User: A tyrosine sits on a helix of my target, close to an aspartate and a group of histidines. The protein is a DinB-like domain-containing protein from a Chloroflexota bacterium, possibly just one domain of it, and the binder is a nanobody.

Target: MGADDFRARLSEARATLAATISKAEQQWVLGTEAKWGPRKIAEHVIADENYFANAVAAALQANGLEQQNIEAVEPQHALQLLEEMAVATDRIYGYIEDGDIDKLADIPAGQGFEQTIGGTVDFAVWHLMDHSKQISEYLNTK

Starting nanobody: EVQLVESGGGVVQPGGSLRLSCVASRIKGVILAMAWYRQTPGNQRDWLATINSQGRTNYADSVKGRFTVSRDNAKNTVYLQMNSLRPEDTALYYCRDMDLDYWGQGTLVTVSS

Predicted structure:
Amino acid sequence: MGADDFRARLSEARATLAATISKAEQQWVLGTEAKWGPRKIAEHVIADENYFANAVAAALQANGLEQQNIEAVEPQHALQLLEEMAVATDRIYGYIEDGDIDKLADIPAGQGFEQTIGGTVDFAVWHLMDHSKQISEYLNTK
Amino acid sequence: EVQLVESGGGVVQPGGSLRLSCVASRIKGVILAMAWYRQTPGNQRDWLATINSQGRTNYADSVKGRFTVSRDNAKNTVYLQMNSLRPEDTALYYCRDMDLDYWGQGTLVTVSS
């Protein structure tokens, strides 16, 4: 898997999340901090896009993104924040060259991902897809 | 293989303070989102506070203003600073990794005069 594919894989995963968020309006405010519903799940995953991009930026010895508070009162606000985050993080991911894929990156080791730039992108893609599934499962339970 | 270990519990008088720690063992790198819960016998675990990967925090009304969650990413550790403790804060305190849904075994806090 070459570096040129990274942004396309992330874009596809973000599109899946966006489609899932778009279906969540009737249930958006359900859930709590104790048991997350669609809003809390979406806020969490969008905020972590910044984390993954900054892990890549640090590994490339490049400037990272400033931290952002993600509050999405309604699904449309979450969609706007997801798009803004995609634009910001894709600037970092666009710097990745094939020779960078195996450079070490400081990410969580769970789920079997390598602690490299390539592993960071893989984790970010999985994280988007896993939480999209979490929201979809929430919507499909009565 | 992934374990969360809480520590720092103990016995304290009302009005006192304790600082709990949650260390993720066998995980290299940064914990993304972590939450603190507590449980009294016969009851469900009550959510207390969450901290995300950006350091943003949220608190249950029952502890807001008295408890502060923080993190030290270099140590892969999340803290719960508990001030102005009351007898009703007596409980087993747990941390939970919100992405991997792992829980620690808990640390006991007893607030008694």

How do the two meet?

Model: All structures and binding outcomes here are computed, not measured. Numbering runs sequentially along each chain, with no antibody scheme. That tyrosine, Y51, lies against binder V30 and L32 in CDR1 and S53 in CDR2, while CDR3 reaches target W36 and the histidines. Each variant is compared with the baseline, the best design so far.

User: Take T to Y at position 50, Q to M at 54, R to W at 56 and D to S at 99. Good idea or bad idea for binding?

Model: Bad idea; predicted binding drops sharply. In the baseline, T50 grazes target E33, Q54 rests on Q67, R56 forms a salt bridge with E71, and D99 hydrogen-bonds to H44, H127 and H131. Losing those charged partners may be costly, but the variant has no reliable pose and no single substitution can be blamed.

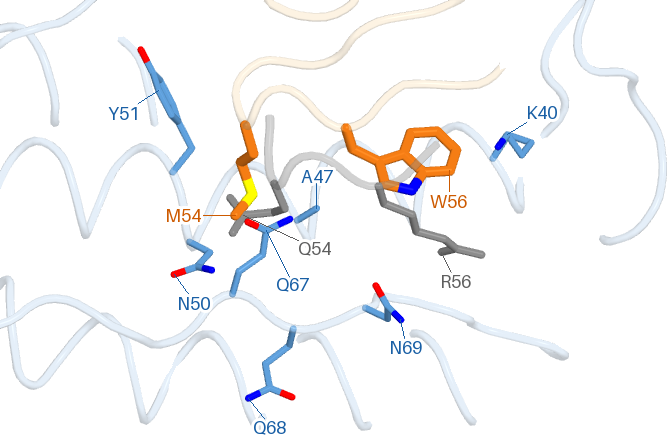
Q to M at 54 and R to W at 56 near target Q67 and N69, with old side chains gray, new ones orange and target residues blue. Here and below, any dashes link polar atoms that lie close in one sampled model; the text counts only contacts that most of the models share.

User: How does L to Q at position 32 look?

Model: Very poor; predicted binding deteriorates greatly, and the nanobody finds no dependable placement. L32 lies against target D48 and Y51, and a polar amide probably suits the aromatic ring less than leucine does.

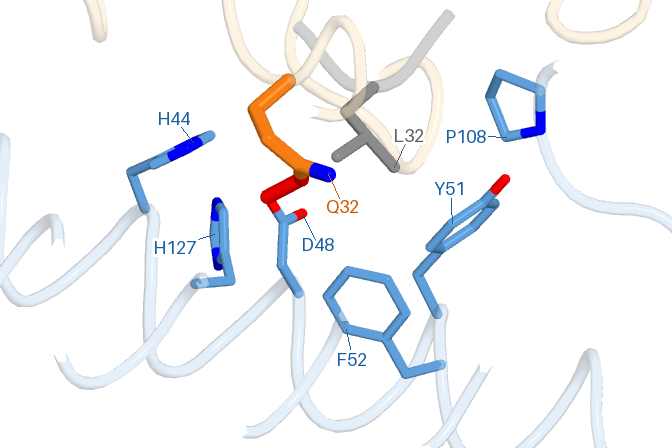
L to Q at 32, with target D48, Y51 and F52.

User: K to P at position 28, L to M at 32, Q to R at 54 and L to Y at 100 would together impair recognition. True?

Model: True, recognition is predicted to suffer. The old residues meet the target around A109, Y51, Q67 and Q111, respectively. The new ones cannot be placed with confidence, so the cause stays open.

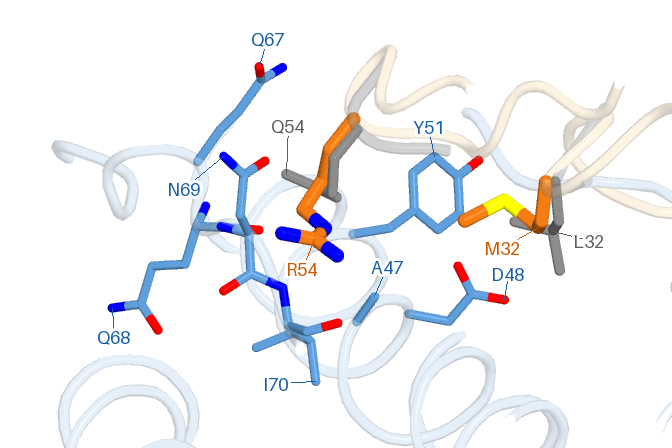
Q to R at 54 and L to M at 32, overlaid on the earlier pose near target Y51 and Q67.

User: Does N to K at position 52 give better affinity than the baseline?

Model: No, poorer predicted affinity, with an uncertain pose. N52 in CDR2 has no stable contact with the target, so contacts don't explain the loss.

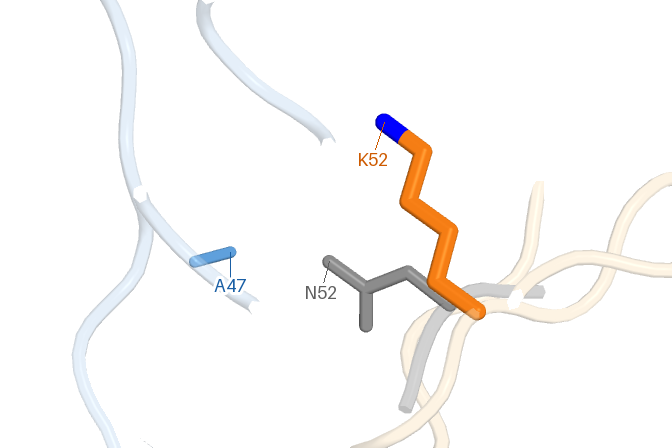
N to K at 52, with target A47.

User: M to L at position 98: good idea or bad?

Model: Bad; modelled binding falls steeply and no convincing pose emerges. M98 in CDR3 leans on target W36. Leucine is also hydrophobic, so side-chain shape may matter here.

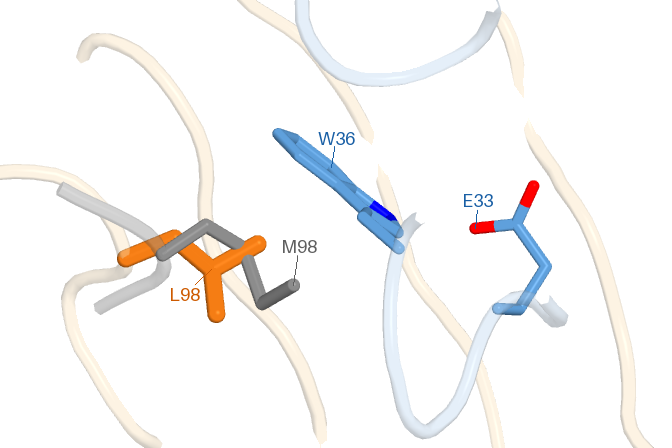
M to L at 98, with target E33 and W36.

User: How does R to K at position 56 look?

Model: Promising: predicted binding improves. Lysine keeps the salt bridge to target E71 and the contact with N69, though it no longer lies along E71. Nearby, binder Q54 gains contact with target A47. A slimmer positive group may let CDR2 settle better. This becomes the baseline.

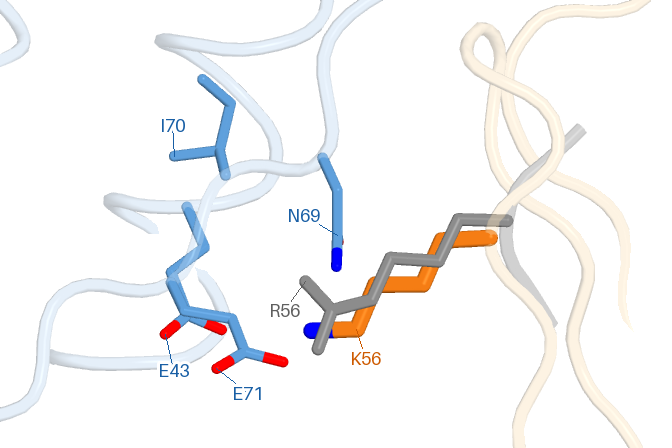
R to K at 56, with target E43, N69 and E71.

User: L to D at position 32 would impair recognition. True?

Model: True, and severely, in the prediction. L32 now touches target D48, Y51 and P108, whereas the variant has no trustworthy pose. Aspartate would bring a negative charge beside D48 and remove hydrophobic surface, both plausible penalties.

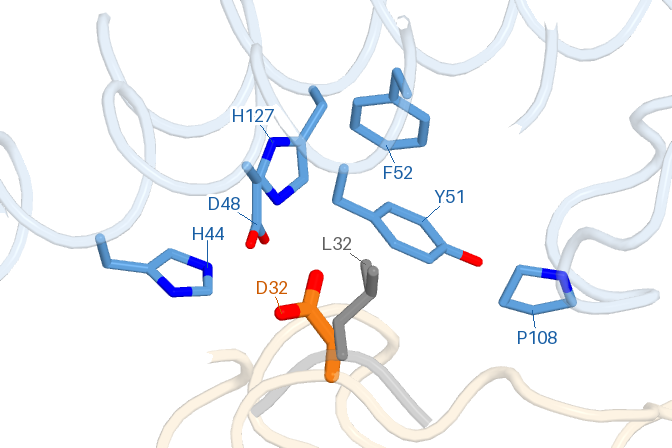
L to D at 32, with target D48, Y51 and P108.

User: Does L to I at position 100 give better affinity?

Model: No, about equal predicted affinity. Both isomers rest against target Q111, which seems indifferent to where the chain branches. The baseline keeps leucine.

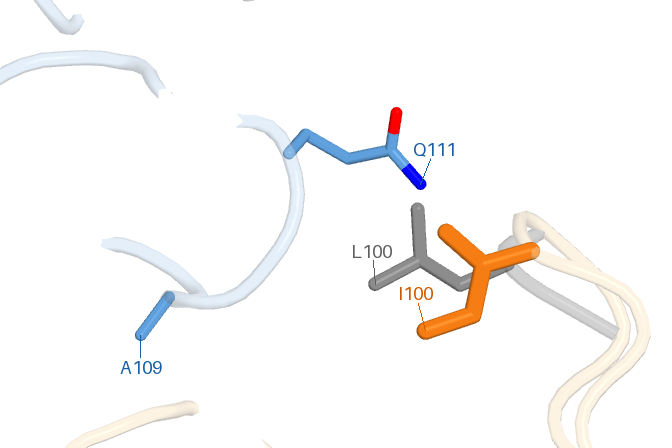
L to I at 100, with target A109 and Q111.

User: What about I to T at position 27, K to A at 28, L to M at 32 and M to I at 98? Good idea or bad?

Model: Good idea, predicted affinity rises. M32 keeps leucine's contacts and also reaches target F52 and F123, as a flexible hydrophobic chain can among aromatic rings. T27 gains a backbone hydrogen bond to target Q115, A28 only skims that loop, and I98 stays on W36.

Binder V30 adds backbone hydrogen bonds to target Y51 and D106, and Q54 bonds to N50, while K56 leaves N69. No substitution can take sole credit, and M32 also appears in an earlier variant that fares worse. All four enter the baseline.

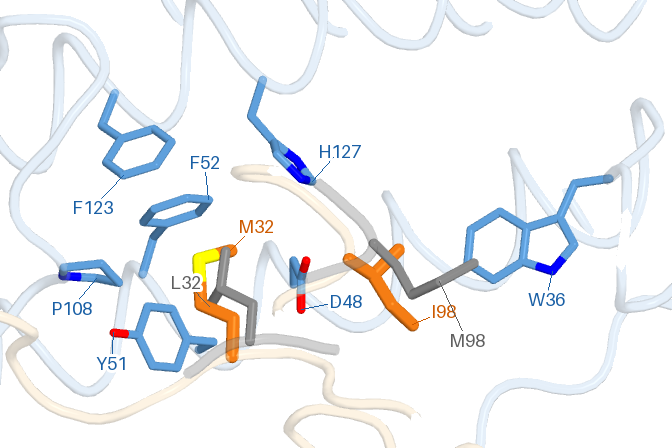
L to M at 32 and M to I at 98, with target W36, Y51, F52 and F123.

User: How does G to A at position 29 look?

Model: Poor; predicted binding deteriorates. G29 brushes target D106, I107, P108 and Q115, and alanine brushes only Q115. The backbone hydrogen bonds of binder T27 and V30 vanish, suggesting that even a methyl group disturbs CDR1.

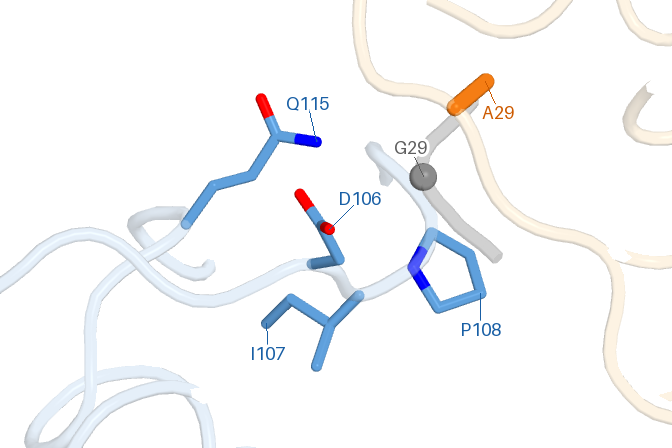
G to A at 29, with target D106, P108 and Q115.

User: G to D at position 29 would impair recognition. True?

Model: True, it is expected to weaken. D29 makes only glancing contact with target A109 and Q115. Binder V30 picks up I107 and P108, and framework W47 picks up A34, but V30 loses its hold on Y51 and T27 its bond to Q115. Again the loop appears to shift.

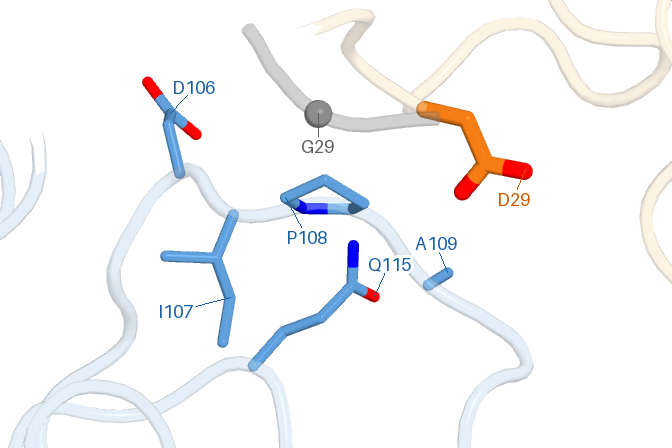
G to D at 29, with target D106, A109 and Q115.

User: Does D to L at position 99 give better affinity?

Model: No, far poorer predicted affinity, and no settled pose. D99 hydrogen-bonds to target H44, H127 and H131, which leucine's side chain cannot do. Those bonds seem to outweigh any repulsion from the nearby target D48.

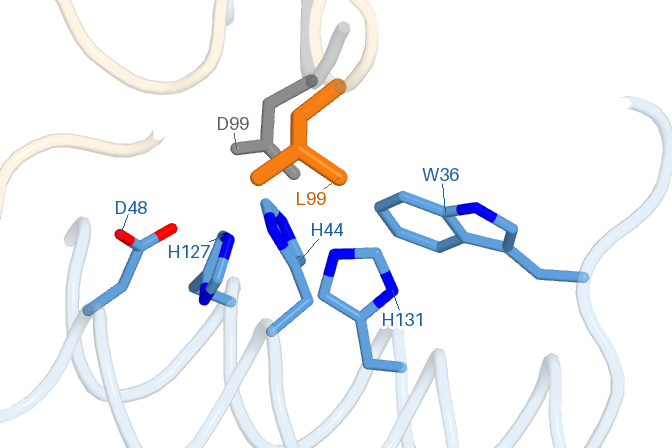
D to L at 99, overlaid on the earlier pose with target H44, H127 and H131.

User: I to K at position 31, Q to P at 54, N to D at 58 and I to F at 98: good idea or bad?

Model: Bad; computed binding drops a long way. K31 gains contact with target Y51 and a salt bridge to D106, F98 touches H44 as well as W36, and D58 sits against the like-charged E33. Proline gives up Q54's hydrogen bonds to target N50 and the backbone of A47 and Q68. Binder V30 also loses Y51, and T27 loses Q115. These losses may outweigh the gains, though the substitutions can't be separated.

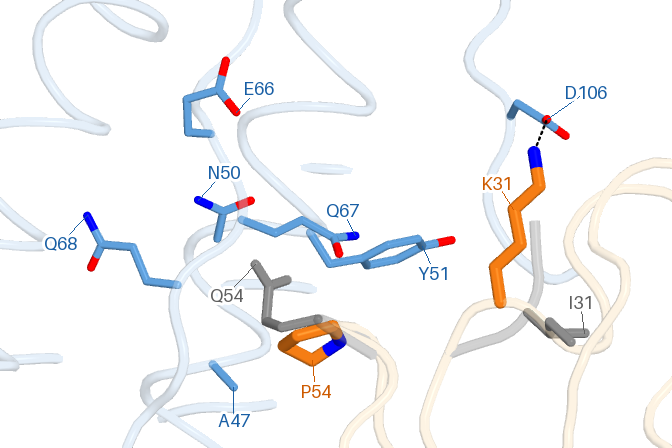
Q to P at 54 and I to K at 31, with target N50, Y51, Q68 and D106.

User: How do T to I at position 27, M to L at 32, G to N at 55 and K to I at 56 look?

Model: Poor; predicted binding declines. I27 lacks the bond to target Q115, and L32 keeps Y51 and F123 but not D48, F52 or P108. N55, like glycine, hardly meets Q67. I56 trades the E71 salt bridge and a bond to the I70 backbone for contact with N69. Hydrogen bonds from binder V30 and Q54 go too, so the damage may be shared.

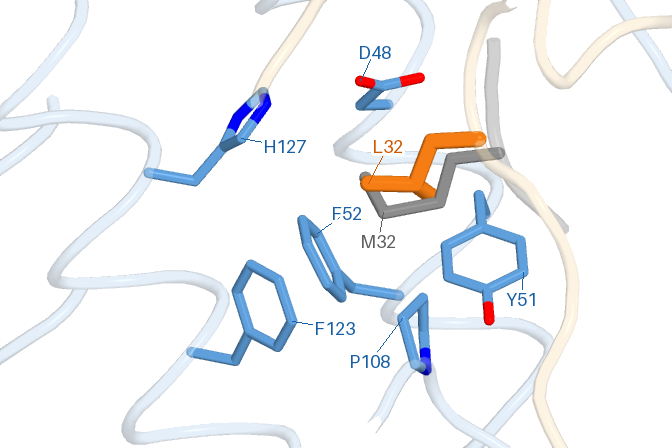
M to L at 32, with target Y51, F52, P108 and F123.

User: S to A at position 53 would impair recognition. True?

Model: True, the predicted loss is large. Alanine still touches target Y51 but lacks the hydroxyl that bonds to D48. Binder T27, V30 and Q54 also lose hydrogen bonds, although L100 gains target W126. That hydroxyl probably helps position the whole interface.

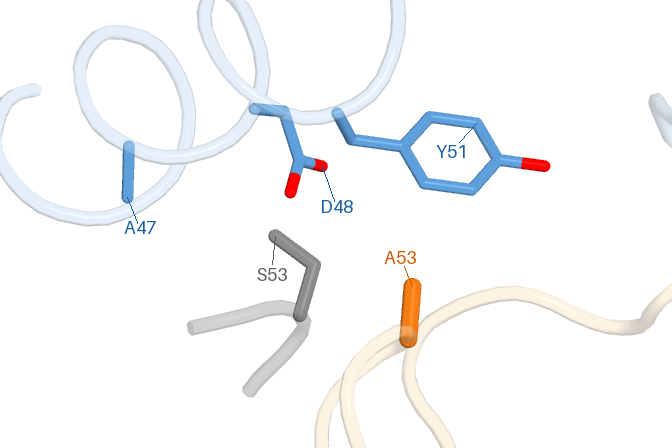
S to A at 53, with target A47, D48 and Y51.

User: Do A to Q at position 28, A to M at 33, I to L at 98 and L to G at 100 give better affinity?

Model: No, much poorer predicted affinity, with no reliable pose. In the baseline, A28 skims the target loop around P108, A33 skims H44, I98 meets W36 and L100 meets Q111. Leucine at 98 is a suspect, given its earlier result, but isn't isolated here.

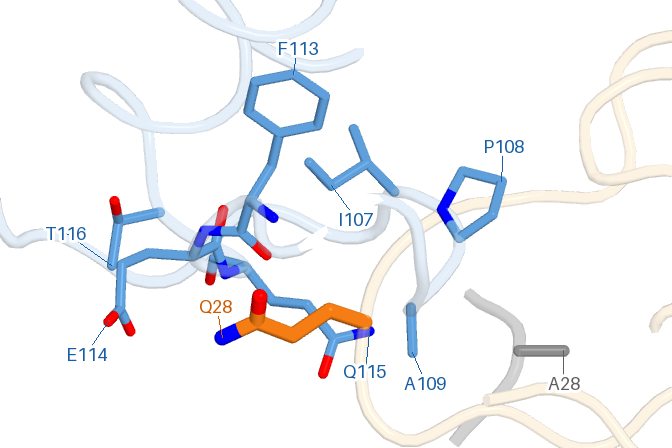
A to Q at 28, overlaid on the earlier pose near target P108, A109 and Q115.

User: G to L at position 29: good idea or bad?

Model: Bad; predicted binding drops. Leucine makes firmer contact with target P108, and binder V2 reaches A109, but T27 and V30 lose their backbone hydrogen bonds. With alanine, aspartate and leucine all worse, this spot likely needs glycine's small size or backbone freedom.

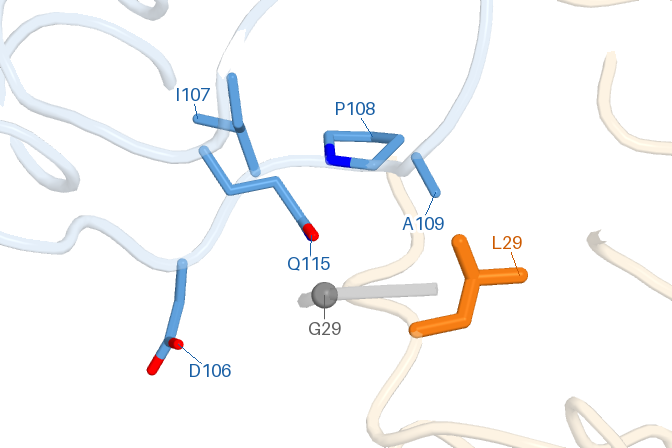
G to L at 29, with target D106, P108 and Q115.

User: How does N to D at position 58 look on its own?

Model: Promising: predicted binding improves. N58 only grazes target E33, while D58 forms a salt bridge with K40, apparently worth the like charge of E33 nearby. So this substitution helps alone despite belonging to an earlier, much weaker variant. It joins the baseline.

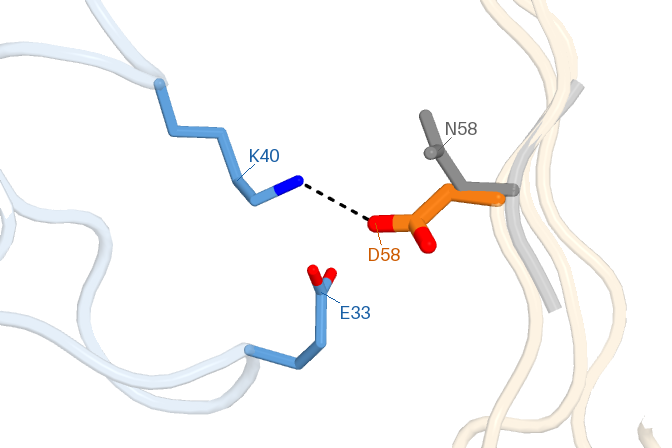
N to D at 58, with target E33 and K40.

User: Which design is best overall, and what does this target want?

Model: This latest baseline, which has a confidently modelled interface and is predicted to bind far better than the start. It carries T27, A28, M32, K56, D58 and I98.

Final nanobody: EVQLVESGGGVVQPGGSLRLSCVASRTAGVIMAMAWYRQTPGNQRDWLATINSQGKTDYADSVKGRFTVSRDNAKNTVYLQMNSLRPEDTALYYCRDIDLDYWGQGTLVTVSS

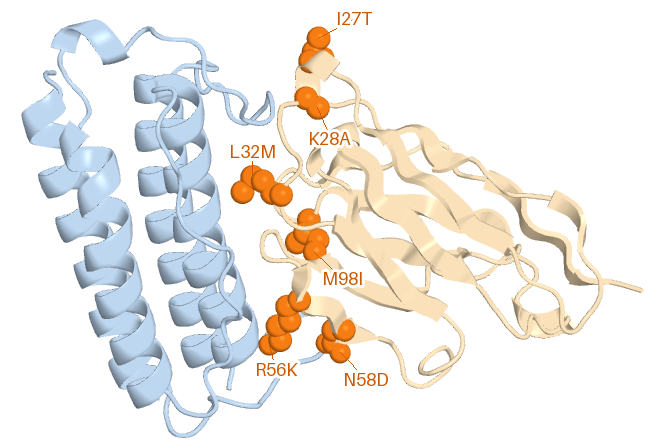
The final complex, with the target pale blue, the binder pale orange and side chains that differ from the start as orange spheres.

The predictions favor a hydrophobic residue at binder position 32, with methionine reaching target Y51, F52 and F123, and glycine at 29 beside the backbone bonds of V30. In CDR2 they favor a hydroxyl at 53 for target D48, glutamine at 54 for N50, lysine at 56 for E43 and E71, and aspartate at 58 for K40. In CDR3 they favor aspartate at 99 for the histidines, isoleucine or methionine at 98 against W36, and leucine or isoleucine at 100 against Q111.

They argue against any tested side chain at 29, polar or acidic residues at 32, lysine at 52, leucine at 98, and removing the hydrogen-bonding groups at 53 or 99.